A protein surface that mixes charged side chains with exposed nonpolar groups poses an awkward problem: a binder must cover the greasy parts without stranding the charges away from water. Such a site lay near the C-terminus of a CobQ/CobB/MinD/ParA nucleotide binding domain-containing protein from Desulfovibrionaceae, the target here for a nanobody. All structures and binding effects were predicted by computer rather than measured.

Target sequence: MATVNMVLQGKGGVGKSLVASLLAQYFIEYDYPITCIDTDPVNTTFAGYDALQADIIEIMEGDNINQRCFDKLMDRIEKLPEDNISQMVVDNGAATFVPLGSYMAENVITEYLRDETPHNLRLHSVVTGGQAMHDTLDGLKQLLKAFPDTPIVLWLNPYFGNIVHNGIPFSDFKIYKNNIHRFESVVQLPIKNPSTFGQDLIHVLNQRMTFREVAASDMPTMQRHRIKKYWAEIKAEMDKAGLLEF

Starting nanobody: DVQLVESGGGLVQAGGSLRVSCAASGRTDDIVLIGWFRQAPGKEREFVAAINWFVGKTYYADSVKGRFTISRDSAKNTVYLQMNSLKPEDTAVYYCAARGPGKPPRGAEPDYYDYWGQGTQVTVSS

Residues are numbered sequentially along each chain, without an antibody scheme. Each design was made from the best so far, called the incumbent, and every replacement was in the binder.

## Design 1

The replacement p.Asn52Asp altered a CDR2 residue that hydrogen-bonded to the backbone of target Lys240. The variant's predicted grip loosened greatly, and it was discarded. No reliable complex could be modelled. Aspartate lacks asparagine's amide hydrogens, so it probably could not donate a bond to the backbone carbonyl, and it brought negative charge to an acidic neighbourhood.

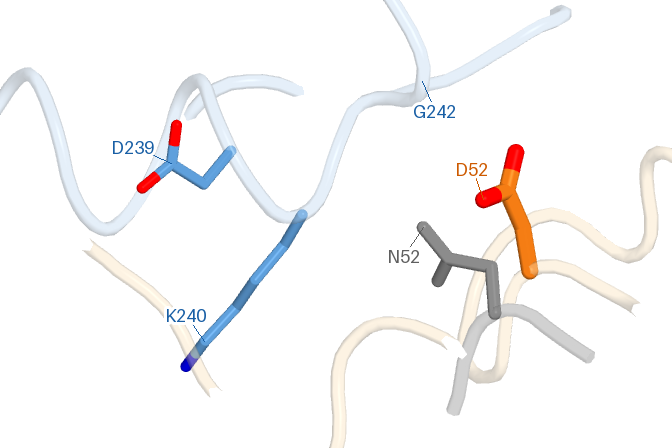
The p.Asn52Asp site near target Asp239, Lys240 and Gly242, with the old side chain gray, the new one orange and target residues blue. Each close-up shows one of several predicted models, with close polar atoms joined by dashes; the discussion ignores those that don't recur across predictions.

## Design 2

In CDR3, p.Ala108Ser changed a residue resting against target Phe246. The binder was expected to hold about as tightly as the incumbent, which stayed. Serine kept the contact, apparently small enough to fit but gaining nothing from its hydroxyl.

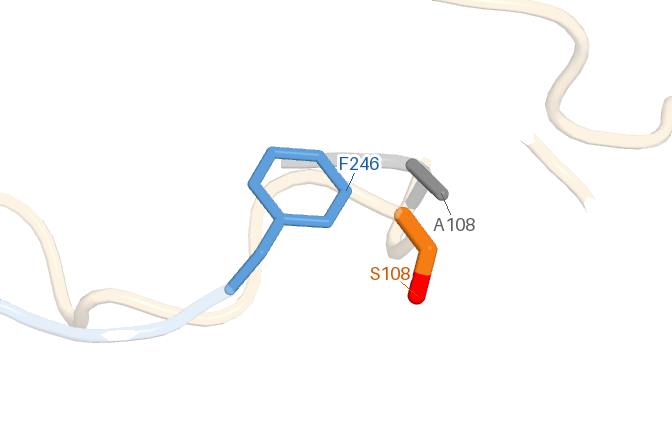
The p.Ala108Ser replacement beside target Phe246.

## Design 3

The replacement p.Phe54Trp enlarged a CDR2 ring lying against target Lys240. This variant showed improved predicted binding and became the incumbent. Tryptophan met the same lysine. Its broader, more electron-rich ring plausibly suited both the hydrocarbon stem and the positive tip of that side chain.

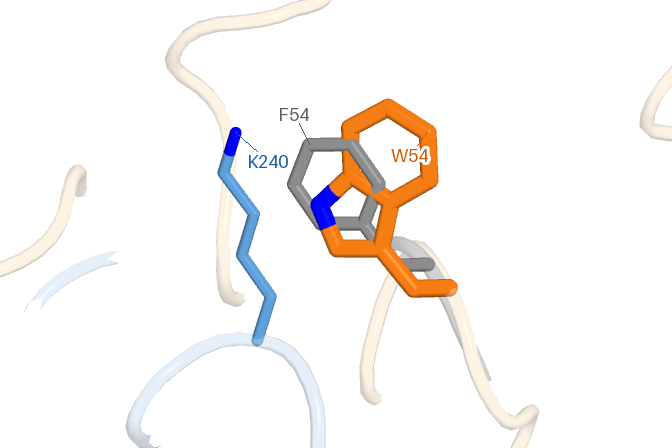
The p.Phe54Trp replacement beside target Lys240.

## Design 4

In CDR3, p.Pro101Val + p.Gly102Asp changed a proline touching target Ala236 and Asp239, and a glycine whose backbone hydrogen-bonded to Asp239. The complex was predicted to form more readily, and both replacements were carried forward. Val101 touched only Ala236, while Asp102 kept the backbone bond. The contacts did not explain the gain; the loop may have fitted the target helix better, but neither replacement could be credited alone.

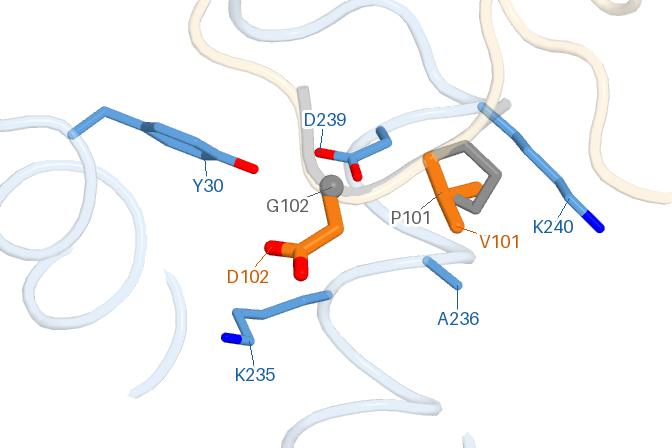
The p.Pro101Val + p.Gly102Asp pair with target Tyr30, Lys235, Ala236, Asp239 and Lys240.

## Design 5

The replacement p.Glu109Asp shortened a CDR3 residue with no lasting target contact. The result was a predicted binder comparable to the incumbent, and it was set aside. Aspartate likewise stayed clear of the target and kept the same charge, so there was probably little to disturb.

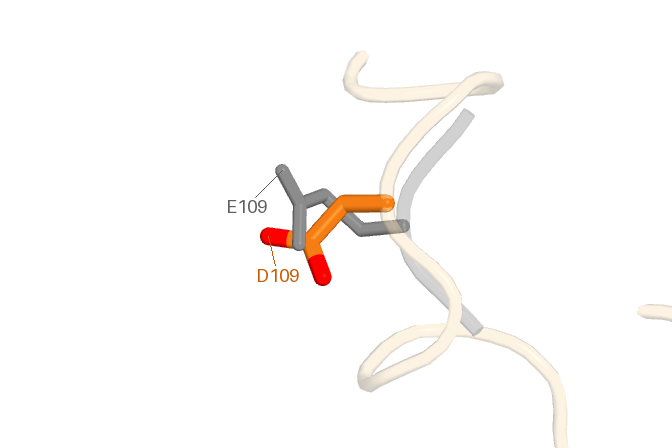
The p.Glu109Asp site, with no target residue near enough to draw.

## Design 6

With p.Lys103Thr, a CDR3 lysine that grazed target Tyr30 was replaced. The modelled grip loosened, and the incumbent stood. Threonine still grazed Tyr30, binder Pro104 settled against that tyrosine, and binder Gly107 gained a backbone bond to target Phe246. However, binder Asp102 now lay close to target Asp239. Losing the neighbouring positive charge may have left their repulsion less well offset.

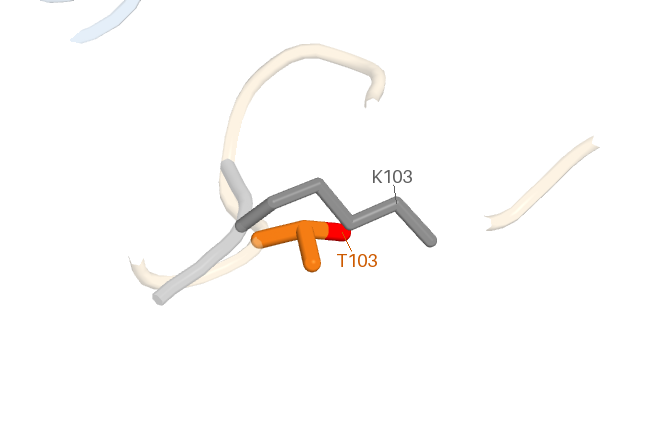
The p.Lys103Thr site, with no target residue near enough to draw.

## Design 7

Next came p.Asn52Glu + p.Arg106Gly + p.Gly107Asp + p.Ala108Asp. Asn52 bonded to the target's Lys240 backbone, Arg106 had no stable partner, Gly107 brushed target Phe246 and Ala108 leaned on it. The binder was expected to hold far more loosely than the incumbent and was dropped. No dependable binding geometry emerged. An acid at position 52 had already sufficed for this in design 1, although the other changes added further negative charge near target Glu245.

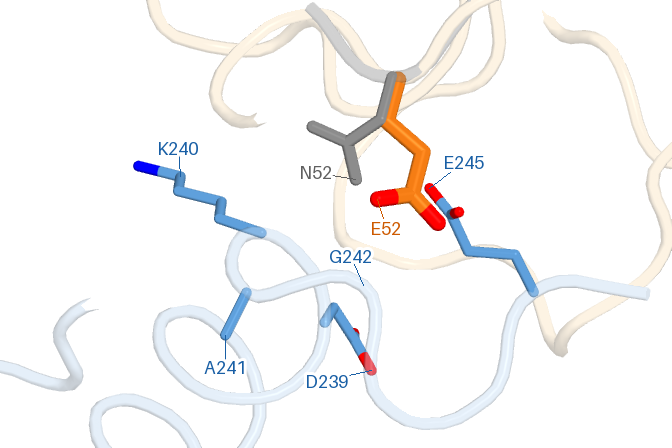
The p.Asn52Glu replacement, laid onto the earlier design's pose, with target Asp239 through Gly242 and Glu245.

## Design 8

In p.Asp102Asn + p.Gly107Gln, the old aspartate bonded through its backbone to target Asp239, and the glycine skimmed Phe246. Predicted binding was essentially unchanged, and neither replacement was kept. Asn102 preserved the bond, as a main-chain interaction would allow. Gln107 and binder Pro105 met Phe246, and Val101 reached target Lys240, but binder Phe47 left Phe246 and Val55 left target Ser185. Gains and losses may have cancelled.

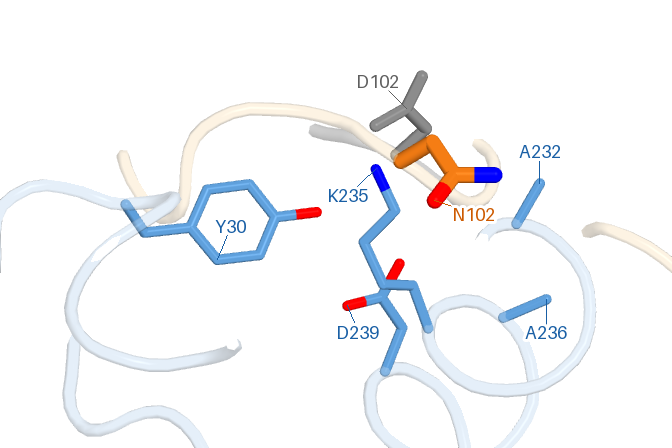
The p.Asp102Asn replacement with target Tyr30, Ala232, Lys235, Ala236 and Asp239.

## Design 9

The combination p.Gly100Leu + p.Lys103Thr + p.Glu109Asp + p.Asp114Asn lay wholly in CDR3. Of the old residues, only Lys103 reached the target, lightly touching Tyr30. The complex was computed to form more readily, making this the incumbent. The new residues added no direct contacts, but binder Val101 gained one with target Lys240, suggesting a subtly reshaped loop. Alone, p.Lys103Thr had been unfavourable and p.Glu109Asp neutral, so the gain presumably involved Leu100, Asn114 or the combination.

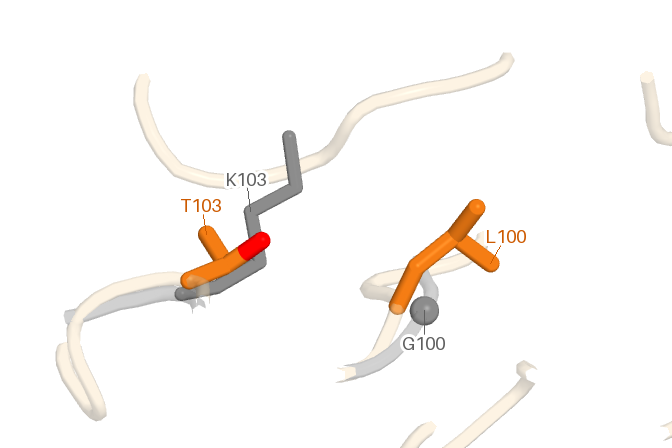
The p.Lys103Thr and p.Gly100Leu sites, with no target residue near enough to draw.

## Design 10

The replacement p.Tyr112Pro affected a CDR3 residue without a persistent target contact. It gave a weaker predicted binder than the incumbent and was rejected. Proline made no contact either. Binder Arg99 gained a salt bridge to target Glu245, and Pro104 met target Tyr30 and Asp239, but binder Leu33, Phe47 and Ala50 all lost Phe246. Proline's restricted backbone may have shifted the loop and unseated that ring.

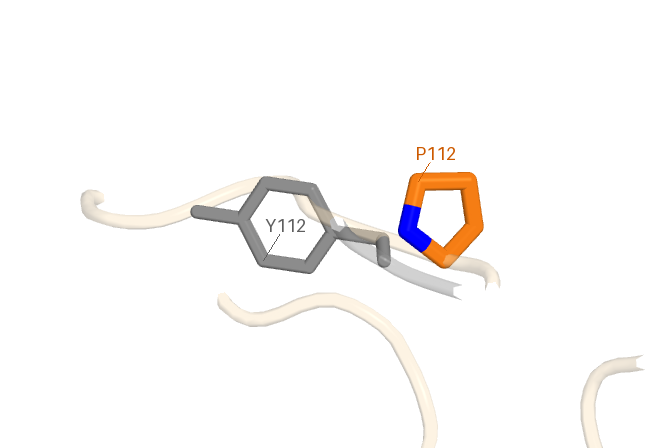
The p.Tyr112Pro site, with the old binder laid onto the new pose and no target residue near enough to draw.

## Design 11

In p.Trp54Asn + p.Val101Pro + p.Gly107Pro + p.Ala108Pro, Trp54 had covered target Lys240, Val101 had touched Ala236 and Lys240, Gly107 had bonded backbone to backbone with Glu245, and Ala108 had met Phe246. The predicted grip loosened sharply, and the incumbent remained.

Asn54 only brushed Lys240, and Pro101 kept just Ala236. Pro107, lacking a backbone NH, traded its bond for contact with Phe246, which binder Pro108, Leu33 and Ala50 no longer reached. Binder Asp29 lost its backbone bond to Lys240. New contacts with target Gly242 and Tyr30 apparently could not make up for uncovering both Lys240 and Phe246.

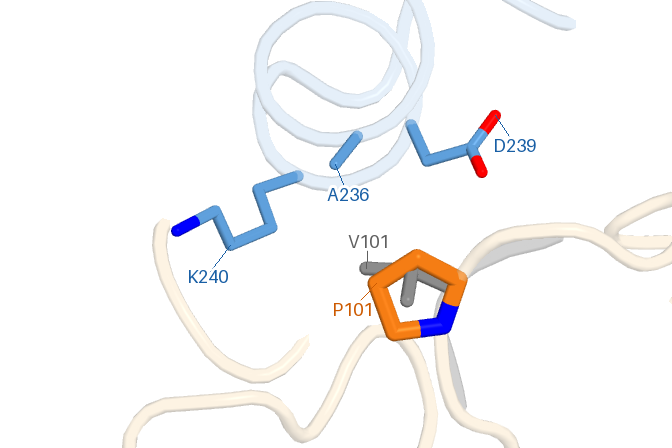
The p.Val101Pro replacement with target Ala236, Asp239 and Lys240.

## Design 12

The set p.Ile31Val + p.Trp54Gly + p.Tyr59Phe + p.Arg106Pro spanned all three CDRs. Ile31 grazed target Lys240 and Trp54 lay against it. Tyr59 hydrogen-bonded to Glu245 and touched both it and Phe246, while Arg106 brushed Tyr30 and Glu245. The binder was expected to hold much more loosely than the incumbent and was not kept.

Val31 still grazed Lys240, but Gly54 and Pro106 lost contact. Phe59, lacking a hydroxyl, retained only Phe246, and binder Asn52 lost its bond to Lys240. Removing the indole and the hydroxyl probably contributed, though their effects could not be separated.

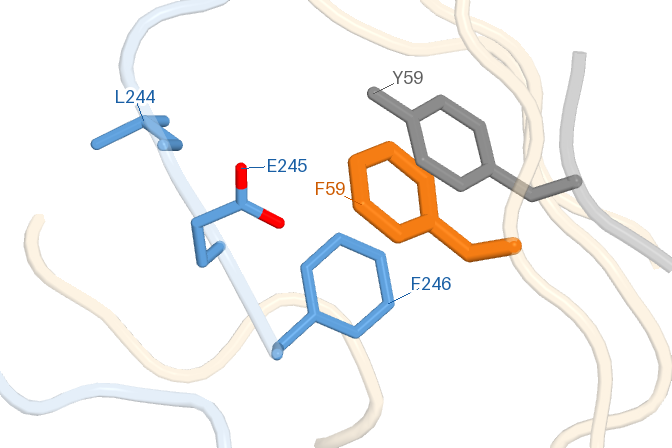
The p.Tyr59Phe replacement with target Leu244, Glu245 and Phe246.

## Design 13

In p.Asp29Asn + p.Arg99Tyr + p.Gly107Leu + p.Ala108Leu, the backbone of CDR1 Asp29 had bonded to target Lys240, Arg99 and Gly107 had bonded to the Glu245 backbone, and Ala108 had touched Phe246. Predicted binding was about the same, so the incumbent stayed.

Asn29 kept its bond, but those from positions 99 and 107 vanished. Leu107 and binder Pro105 now pressed on Phe246 and Tyr99 grazed it, while binder Leu108, Phe47 and Ala50 lost it. Binder Val32 also left Lys240. New nonpolar packing seemingly offset the losses.

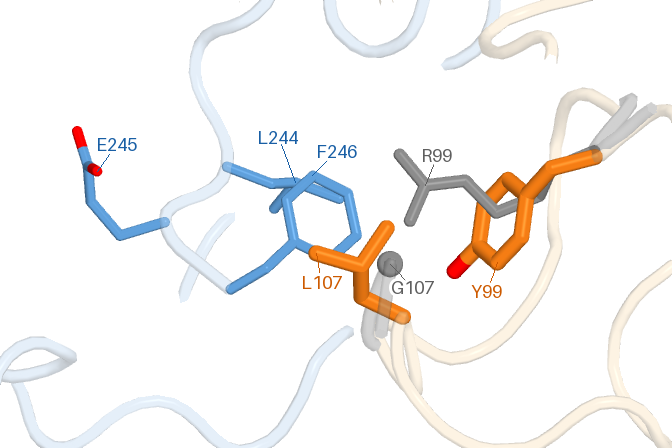
The p.Gly107Leu and p.Arg99Tyr replacements with target Leu244, Glu245 and Phe246.

## Design 14

The replacements p.Tyr59Ser + p.Val101Lys + p.Arg106Leu + p.Tyr113Phe changed the tyrosine engaging target Glu245 and Phe246, the valine against Ala236 and Lys240, the arginine skimming Tyr30 and Glu245, and a tyrosine skimming Phe246. The complex was predicted to form far less readily, and the variant was discarded. No trustworthy arrangement was found. Serine may have been too short to stand in for Tyr59, and Lys101 may have repelled target Lys240, but neither was tested alone.

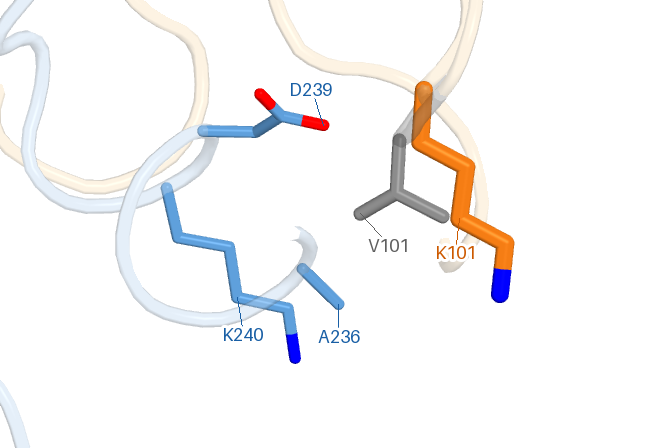
The p.Val101Lys replacement with target Ala236, Asp239 and Lys240.

## What the predictions favoured

Design 9 was the best overall, with a confidently modelled interface and far better predicted binding than the start. It carried p.Phe54Trp + p.Gly100Leu + p.Pro101Val + p.Gly102Asp + p.Lys103Thr + p.Glu109Asp + p.Asp114Asn.

Final nanobody: DVQLVESGGGLVQAGGSLRVSCAASGRTDDIVLIGWFRQAPGKEREFVAAINWWVGKTYYADSVKGRFTISRDSAKNTVYLQMNSLKPEDTAVYYCAARLVDTPPRGADPDYYNYWGQGTQVTVSS

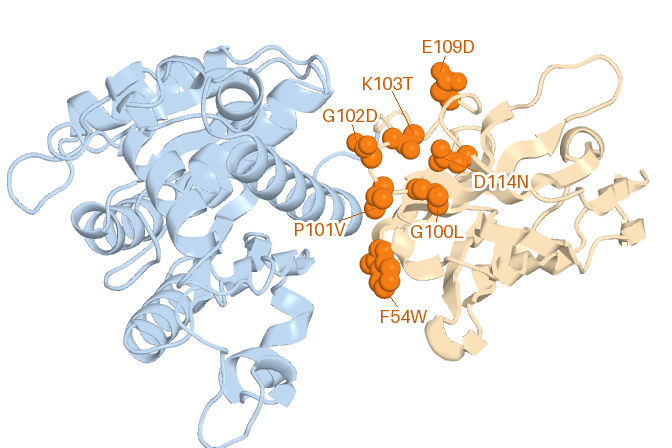
The final complex, with the target pale blue, the binder pale orange and side chains differing from the start as orange spheres.

The interface centred on target Lys240 at the end of a helix and on Glu245 and Phe246 in the tail beyond it. Around Lys240, the predictions favoured a large aromatic ring at binder position 54, a neutral hydrogen-bond donor at 52 and, less certainly, a compact nonpolar residue at 101. Position 102 bonded to target Asp239 through its backbone and accepted several side chains.

Glu245 was held by hydrogen bonds from binder Asn52, Tyr59, Arg99 and Gly107, with Pro105 wedged among target Tyr30, Tyr32, Leu244 and Glu245. Phe246 was enclosed by binder Leu33, Phe47, Ala50, Tyr59 and Ala108, although other nonpolar contacts could apparently replace some of these.

The predictions most clearly disfavoured an acid at position 52, and also a proline at 112. Combinations that shrank Trp54 or removed Tyr59 fared poorly too, so both were best retained, along with close nonpolar cover for the target's Phe246.